# Nanobody variants against a Sulfobacillus iron-sulfur cluster assembly accessory protein

Target, the Sulfobacillus iron-sulfur cluster assembly accessory protein: MAMNLVITPEAEEALSRLAENKRADYVRIAAAQTCGCGSIGYRMHWEEERSPDDAVVEARGLALLVDPDSQPHLDGGIIDYKKSELSEGFFISNPNAPQGGCGCGGH

Starting nanobody, numbered sequentially along the chain: QVQLVESGGGLVQAGGSLRLSCAASRRLSSIDKMAWFRQAPGKEREFVAKIRISDGTTTYGDSVKGRFTISRDNAEYLVYLQMDSLKPEDTAVYYCAALVVYRGDLTPVNREYWGQGTQVTVSS

The predicted pose of the binder on its target:
Amino acid sequence: MAMNLVITPEAEEALSRLAENKRADYVRIAAAQTCGCGSIGYRMHWEEERSPDDAVVEARGLALLVDPDSQPHLDGGIIDYKKSELSEGFFISNPNAPQGGCGCGGH
Amino acid sequence: QVQLVESGGGLVQAGGSLRLSCAASRRLSSIDKMAWFRQAPGKEREFVAKIRISDGTTTYGDSVKGRFTISRDNAEYLVYLQMDSLKPEDTAVYYCAALVVYRGDLTPVNREYWGQGTQVTVSS
């Protein structure tokens, strides 16, 4: 299955650094609702096993796996890496993802 | 999703004080950091102050050190920016920002949320 996932140059460089110190064969990107309001959180973790149903995205010496439940949330998405006074790290977004207006548990 | 609403902006004379508030749509304990940035017309957005929610650690931009104080309330929904000894160069739109961090065993994935901003004008 082909995924339309944009990886920015900054993210590719950051992934190259992770690939130098691999802890497993794969990196899994998981997307899940963070509460009942449709907000999507993205996580990255080292993964030892690949399922035939996983989508695979190759990036700078890493195989990124996306399970079937996560694929609709990541297709058309962007993986970026940014440094600012607020934070440094990976940012994952999908401009086609639903914009949930509610706060998780904050009502 | 985190929604942020700033308030407390306005017009003040140089040497005066203002207190900005940022109301978050969920408990601050679910947010890694809160911050204030500002942007004057024709300039890049400038870091003002940040607070790490877990332990209250604060950091300030050089131009505001000693004059501004970021804090959080005990009810865990509000972050404040106390601005003292205001100068005309502090005139800007002030934005509240929140950082949410999704942690795994490899690297965190970040999400930033921004408010709409509140105008602060300091007259000489």

All structures and binding outcomes described here are computed predictions, not measurements.

## G104I/D105V

In the binder's CDR3, Gly104 grazes target Met44, while Asp105 lies against target His45 and hydrogen-bonds with Arg23 and Trp46. The predicted effect of G104I/D105V is to reduce binding sharply relative to the starting design, which remains the parent. No reliable bound structure emerges. Two β-branched side chains may distort the loop, and valine cannot replace aspartate's side-chain hydrogen bond.

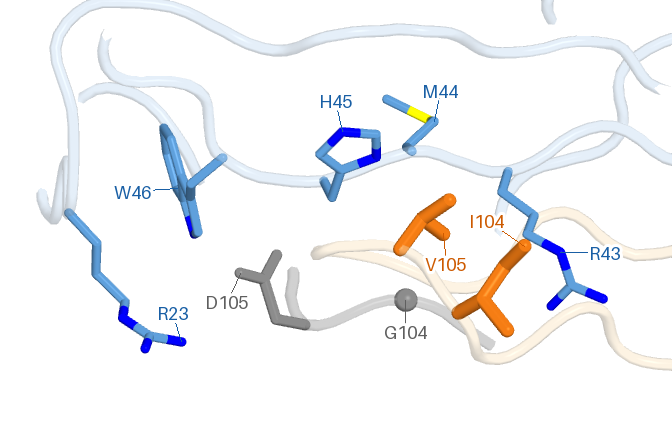
G104I/D105V laid onto the parent's pose near target Arg23, Met44, His45 and Trp46, with old side chains gray, new ones orange and target residues blue. In every panel, a dashed line is a polar contact in that particular model; the description keeps to bonds found in a majority of the models.

## L99N/R111K

Leu99 in CDR3 rests against target Leu86 and Ser87, and Arg111 brushes target Ile40 and Phe91. L99N/R111K likely favors complex formation and becomes the parent. Asn99 keeps leucine's contacts and adds a hydrogen bond to Ser87, while Lys111 makes no persistent contact. Binder Lys50 also gains a salt bridge with target Glu85. The added polar pairing may explain the gain, though neither swap is tested alone.

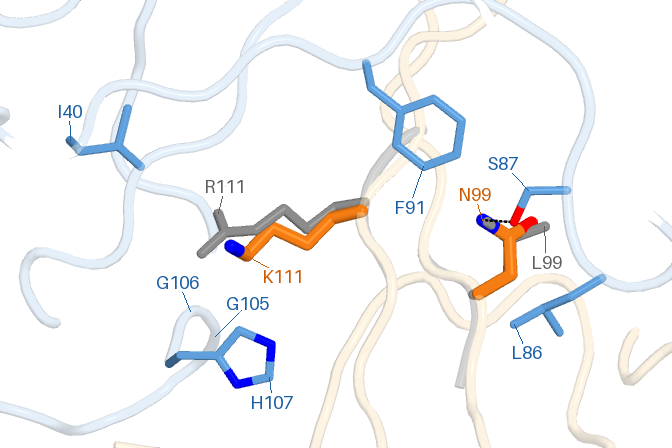
L99N/R111K with target Ile40, Leu86, Ser87 and Phe91.

## L106A/T107G

Leu106 in CDR3 contacts target Leu18, Val27, Met44, His45 and Trp46, and Thr107 leans on target Phe90. Prediction places L106A/T107G far above the parent, so both swaps are carried forward. Ala106 no longer reaches Leu18, and Gly107 leaves Phe90, but binder residues 105 and 106 now form main-chain hydrogen bonds with Met44. Smaller residues probably let the loop settle against this target strand.

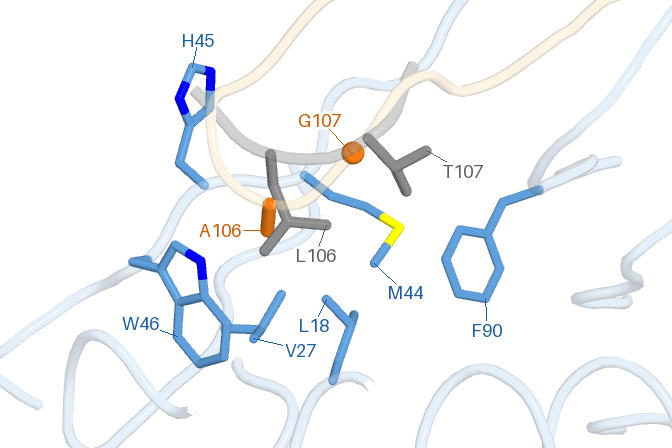
L106A/T107G with target Leu18, Val27, Met44, Trp46 and Phe90.

## Y102D/D105L

Tyr102 in CDR3 covers target Ala32, Gly41 and Arg43, while Asp105 hydrogen-bonds with target Arg23, Met44 and Trp46. With Y102D/D105L installed, the nanobody is expected to be a far inferior binder. Asp102 forms a salt bridge with Arg43 but gives up the ring's other contacts, and Leu105 only skims Met44 and Trp46. The new charge pair apparently cannot repay the lost packing and hydrogen bonds.

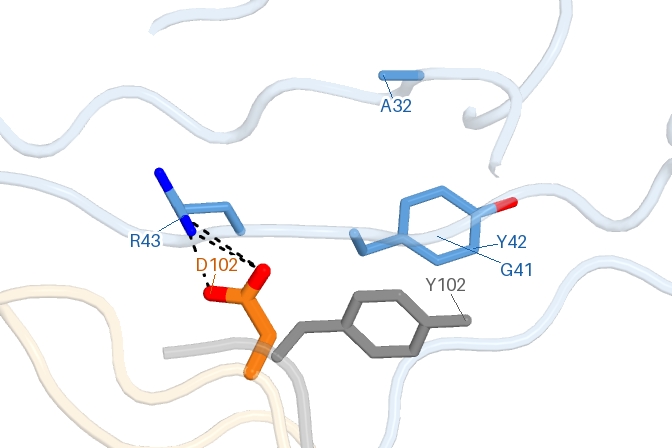
Y102D with target Ala32, Gly41, Tyr42 and Arg43.

## D105E/A106L

Binder Asp105 and Ala106 both pair with the backbone of target Met44, and Asp105 also bonds to target Arg23 and Trp46. Carrying D105E/A106L, the binder forms a weaker predicted interaction than the parent does. Glu105 keeps its bonds to the Met44 and Trp46 backbones but loses Arg23. Leu106 reaches target Leu18 yet forfeits its main-chain bond, suggesting that deeper packing costs close strand pairing.

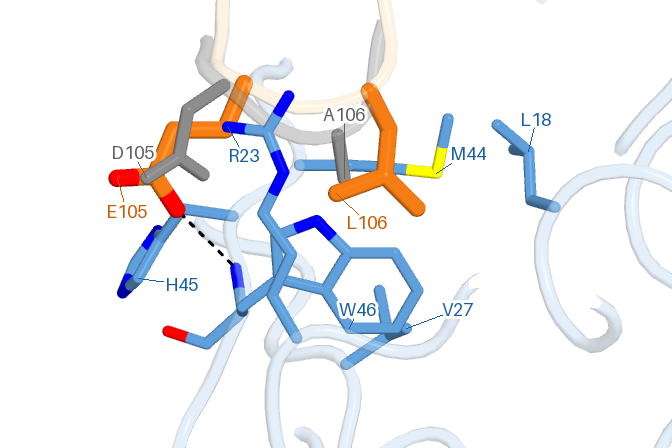
D105E/A106L with target Leu18, Arg23, Met44 and Trp46.

## V109L/N110L

Val109 in CDR3 sits among target Tyr42, Met44, Phe90 and Ile92. Asn110 touches target Ser87 and Phe91 and hydrogen-bonds to the Glu88 and Phe90 backbones. V109L/N110L is predicted to reduce binding greatly. Leu109 adds contact with target Arg43, Leu110 lacks the amide's hydrogen bonds, and binder Pro108 loses its main-chain bond to Phe90. The leucines may fit poorly enough to shift this segment.

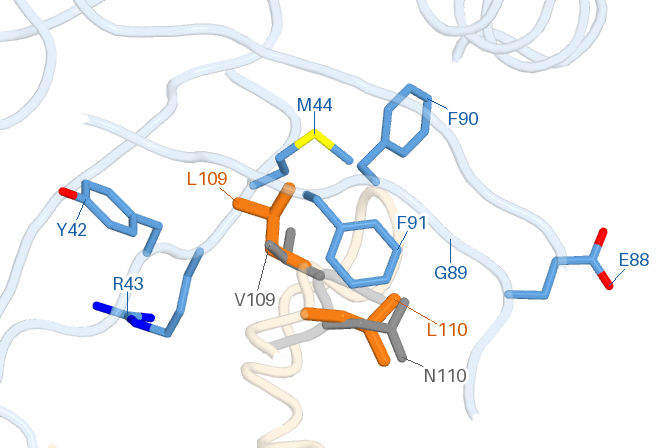
V109L/N110L with target Tyr42, Met44, Glu88, Phe90 and Phe91.

## G104F/A106I

Binder Gly104 lightly touches target Met44 and His45, and Ala106 nestles against target Val27 and Met44 through Trp46. G104F/A106I likely disfavors complex formation strongly. Phe104 meets target Arg43 and Ile106 reaches target Leu18, but binder residues 105 and 106 both lose their main-chain pairing with Met44. The added bulk plausibly holds the loop off the strand.

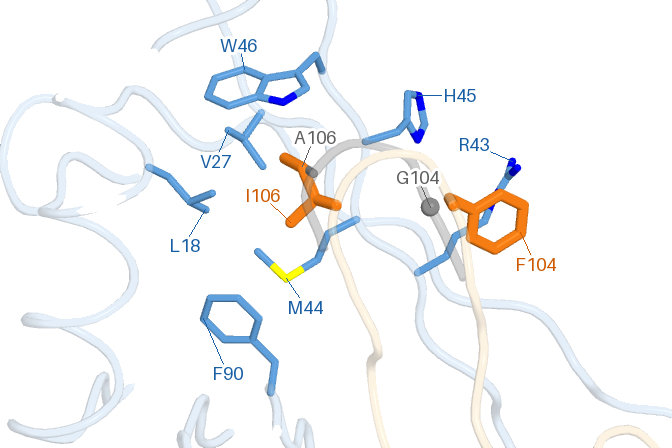
G104F/A106I with target Leu18, Val27, Arg43 and Met44.

## R103W/E112V

In CDR3, Arg103 grazes target Arg43, while Glu112 contacts target Leu86, Ser87 and Phe91 and hydrogen-bonds to the serine. Modelling ranks R103W/E112V below the parent. Trp103 bonds to Arg43 through its backbone. Val112 keeps the hydrophobic contacts but cannot bond to the Ser87 hydroxyl, a possible source of the decline.

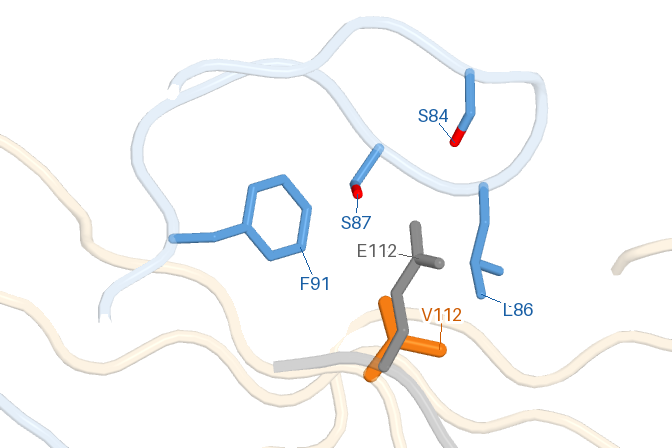
E112V with target Leu86, Ser87 and Phe91.

## Y102W/G104Y

Binder Tyr102 spans target Ala32, Gly41 and Arg43, and Gly104 has only marginal contact with target Met44 and His45. With Y102W/G104Y installed, the nanobody is expected to be a roughly equivalent binder, and the parent is retained. Trp102 lies against target Thr34 and Gly41, and Tyr104 against Arg43 and His45. These aromatic contacts may offset the loss of binder Asp105's main-chain bond to Met44.

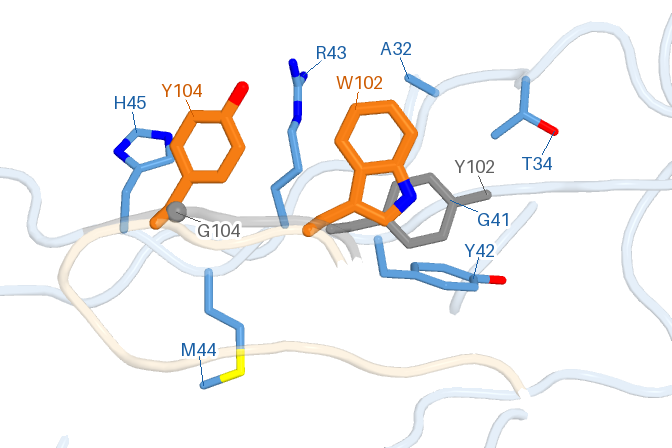
Y102W/G104Y with target Thr34, Gly41, Arg43 and His45.

## K111H/E112S

Binder Lys111 brushes target Ser39 and Ile40, while Glu112 bonds to target Ser87 and lies against Leu86 and Phe91. Carrying K111H/E112S, the binder engages the target more weakly than the parent in the model. His111 only skims target Phe91 and Ile92. Ser112 is polar but seems too short to preserve glutamate's packing or hydrogen bond.

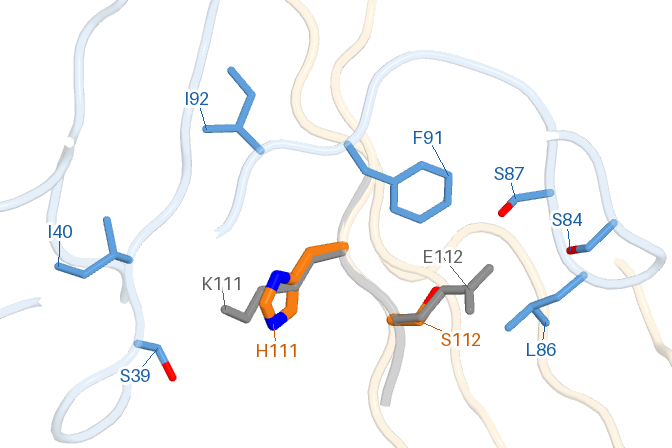
K111H/E112S with target Ile40, Leu86, Ser87 and Phe91.

## P108D/N110V

Pro108 and Asn110 in CDR3 both pair with the backbone of target Phe90. Asn110 also contacts target Ser87, Glu88 and Phe91. The predicted effect of P108D/N110V is to improve binding, and it becomes the parent. Both main-chain bonds persist and Val110 stays against Phe91, so the amide is dispensable here.

Binder Asn99 gains a bond to the backbone of target Leu86, while binder Asp105 loses one to target Met44. Valine's preference for extended backbones may help, but the contacts do not clearly explain the gain.

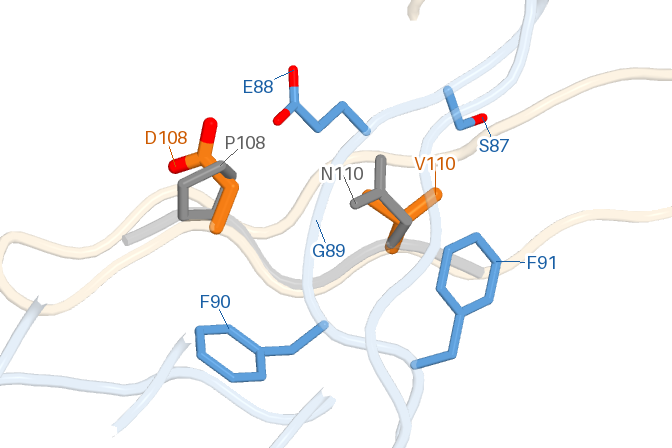
P108D/N110V with target Ser87, Glu88, Phe90 and Phe91.

## A106W/D108L

Binder Ala106 pairs with the main chain of target Met44, and Asp108 with that of target Phe90. A106W/D108L likely disfavors complex formation by a wide margin. Leu108 keeps its bond. Trp106 reaches target Leu18 and Phe90 and bonds to the Met44 backbone, but the original main-chain pairing disappears. Binder residues 103 and 105 also lose backbone hydrogen bonds, suggesting that the indole displaces the loop.

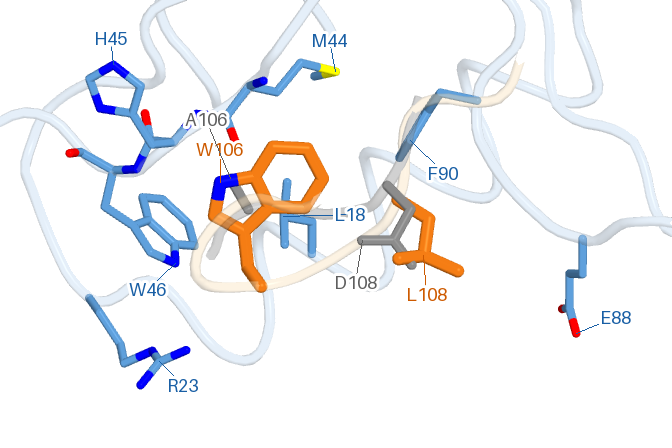
A106W/D108L with target Leu18, Met44, Trp46 and Phe90.

## K50R/A106M

Lys50 in CDR2 forms a salt bridge and a hydrogen bond with target Glu85, and binder Ala106 sits against target Val27 and Met44 through Trp46. Prediction places K50R/A106M below the parent. Arg50 preserves both interactions with Glu85. Met106 extends to target Leu15 and Leu18 but loses the main-chain bond to Met44, making it the likelier cause.

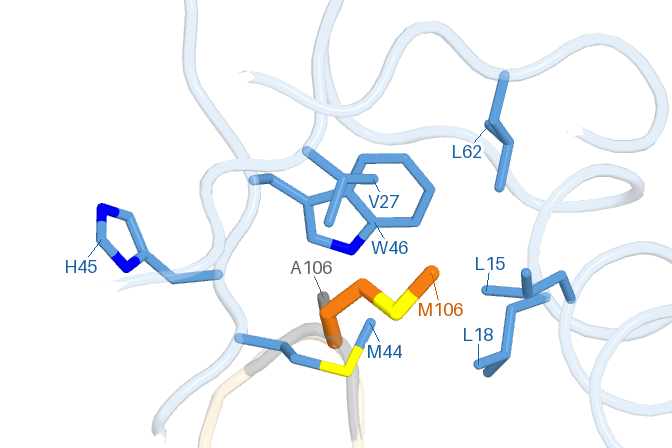
A106M with target Leu15, Leu18, Val27 and Met44.

## G104Y/D105H

Binder Gly104 grazes target Met44, while Asp105 touches target His45 and hydrogen-bonds with Trp46 through both side chain and backbone. With G104Y/D105H installed, the nanobody is expected to be an inferior binder. Tyr104 meets target Arg43, and His105 retains only the His45 contact. Because Tyr104 was tolerated alongside Trp102, losing aspartate's bonds is the more probable reason.

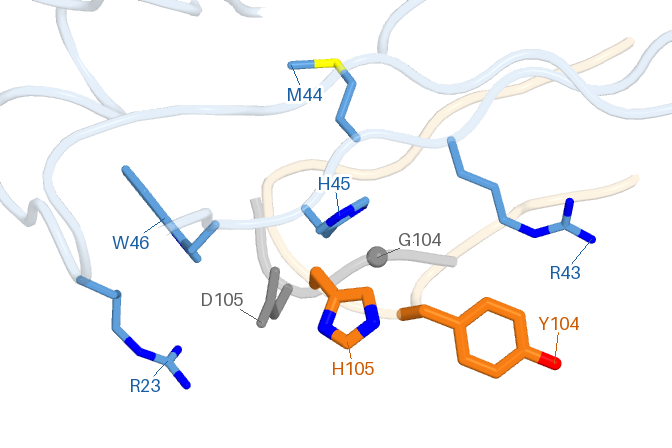
G104Y/D105H with target Arg43, His45 and Trp46.

## A106V/E112S

Binder Ala106 pairs with target Met44, and Glu112 engages target Leu86, Ser87 and Phe91. Carrying A106V/E112S, the binder forms a much weaker predicted interaction than the parent does. Val106 reaches target Leu18 without the Met44 main-chain bond, and Ser112 merely brushes Phe91. Loosening two separate parts of the interface may account for the size of the drop.

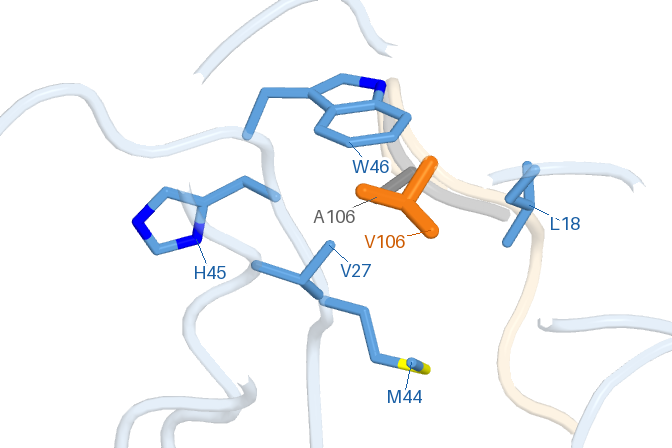
A106V with target Leu18, Val27, Met44 and Trp46.

## D108N/Y113W

Binder Asp108 holds target Phe90 through its main chain, and Tyr113 skims target Ser39. D108N/Y113W is predicted to do essentially nothing to binding, and the parent stays. Asn108 keeps the backbone bond, while Trp113 makes no lasting contact. The negative charge at position 108 thus appears unnecessary.

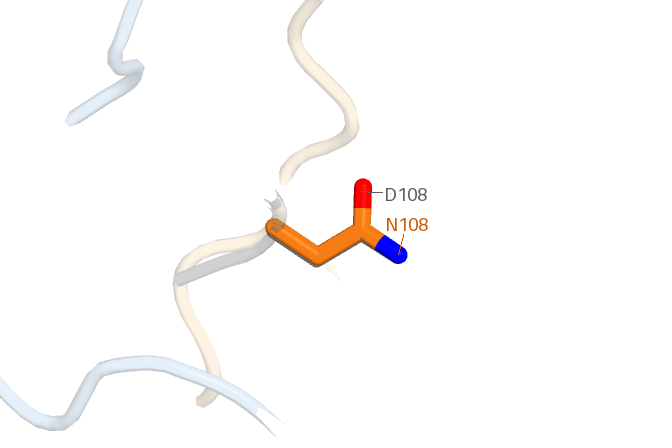
D108N, with no target residue close enough to be drawn.

## A98P/A106T

Binder Ala98, at the base of CDR3, grazes target Leu86, while Ala106 lies against target Val27 and Met44 through Trp46. A98P/A106T likely disfavors complex formation heavily. The nanobody adopts a different pose, with the Pro98 backbone bonded to target Arg23 and Thr106 lacking stable contacts. Proline may reshape the loop base, or threonine may fit poorly in alanine's place.

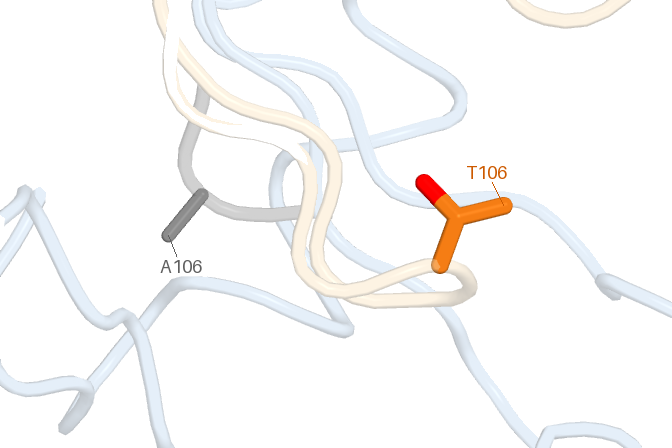
A106T, with the old binder laid onto the new pose and no target residue close enough to be drawn.

## K33G/A97V

Lys33 in CDR1 and Ala97 at the start of CDR3 each lightly touch target Leu86. Modelling ranks K33G/A97V about level with the parent, which is kept. Gly33 remains peripheral, while binder Val97 and Ala35 close against Leu86. Binder Lys50 loses its salt bridge with target Glu85 and binder Glu112 leaves Leu86, so gains and losses may cancel.

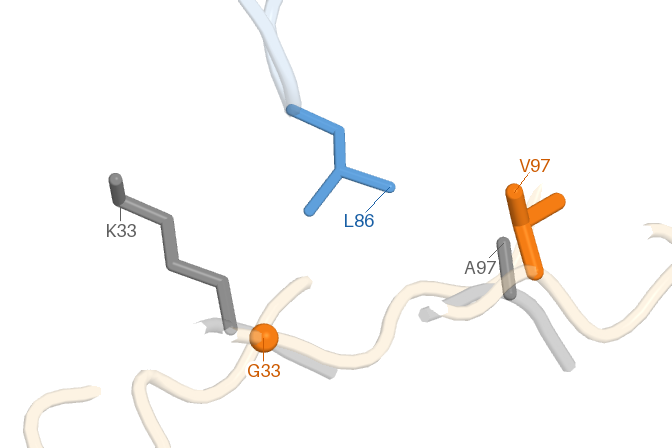
K33G/A97V with target Leu86.

## Y102R/A106L

Binder Tyr102 covers target Ala32 and Gly41 through Arg43, and Ala106 pairs with target Met44. With Y102R/A106L installed, the nanobody is expected to be inferior to the parent. Arg102 contacts only Arg43, bringing like charges together, and Leu106 again trades the Met44 main-chain bond for contact with target Leu18. Both changes plausibly contribute.

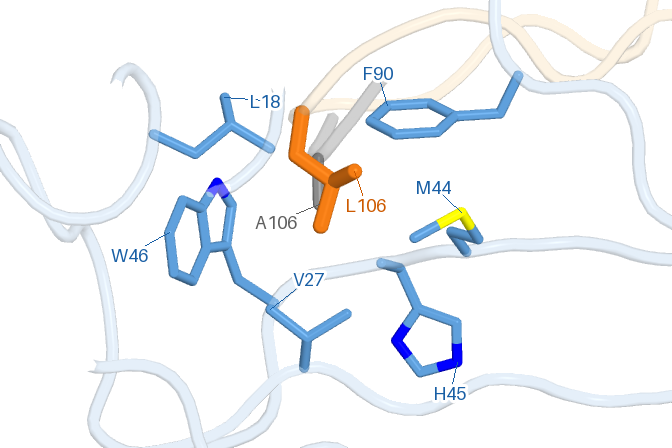
A106L with target Leu18, Val27, Met44 and Trp46.

## The final design and what the target favors

The best design carries L99N/L106A/T107G/P108D/N110V/R111K. It has a confidently modelled interface and is predicted to bind far better than the starting nanobody.

Final sequence: QVQLVESGGGLVQAGGSLRLSCAASRRLSSIDKMAWFRQAPGKEREFVAKIRISDGTTTYGDSVKGRFTISRDNAEYLVYLQMDSLKPEDTAVYYCAANVVYRGDAGDVVKEYWGQGTQVTVSS

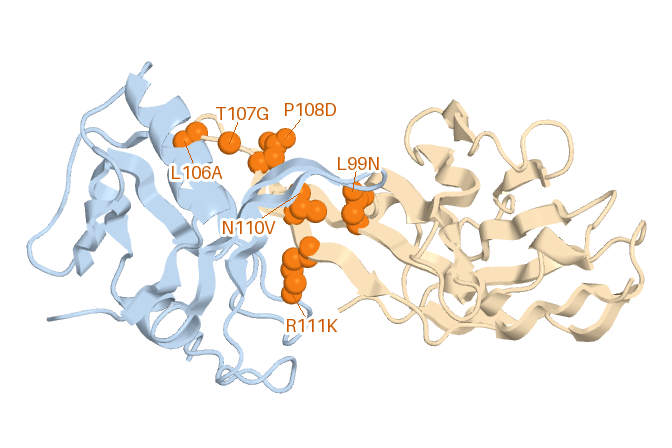
The final complex, with the target pale blue, the binder pale orange and side chains that differ from the start as orange spheres.

The predictions favor a CDR3 that makes main-chain hydrogen bonds with two target strands, at Met44 and Phe90. Alanine at binder position 106, introduced with Gly107, suits the first. Larger hydrophobic residues reach target Leu18 but lose the Met44 pairing, and every variant replacing the alanine fares worse, although each includes a second swap. At the other strand, the favored segment has binder Val109 among target Tyr42, Met44, Phe90 and Ile92, and binder Val110 against target Phe91. Position 108 works through its backbone and accepts aspartate or asparagine.

Around this core, the models favor an aromatic residue at binder position 102 over target Gly41, aspartate at 105 for target Trp46, and Asn99 and Glu112 for the target Ser87 hydroxyl. Binder Lys50 supplies a positive charge for target Glu85, while framework Phe37 and Phe47 rest against target Leu86 and Glu85, respectively.

The predictions argue against added bulk at binder position 106, charged residues at 102, leucines at both 109 and 110, and replacing Asp105 or Glu112. On this target, extra side-chain contact generally does not repay the hydrogen bonds it displaces.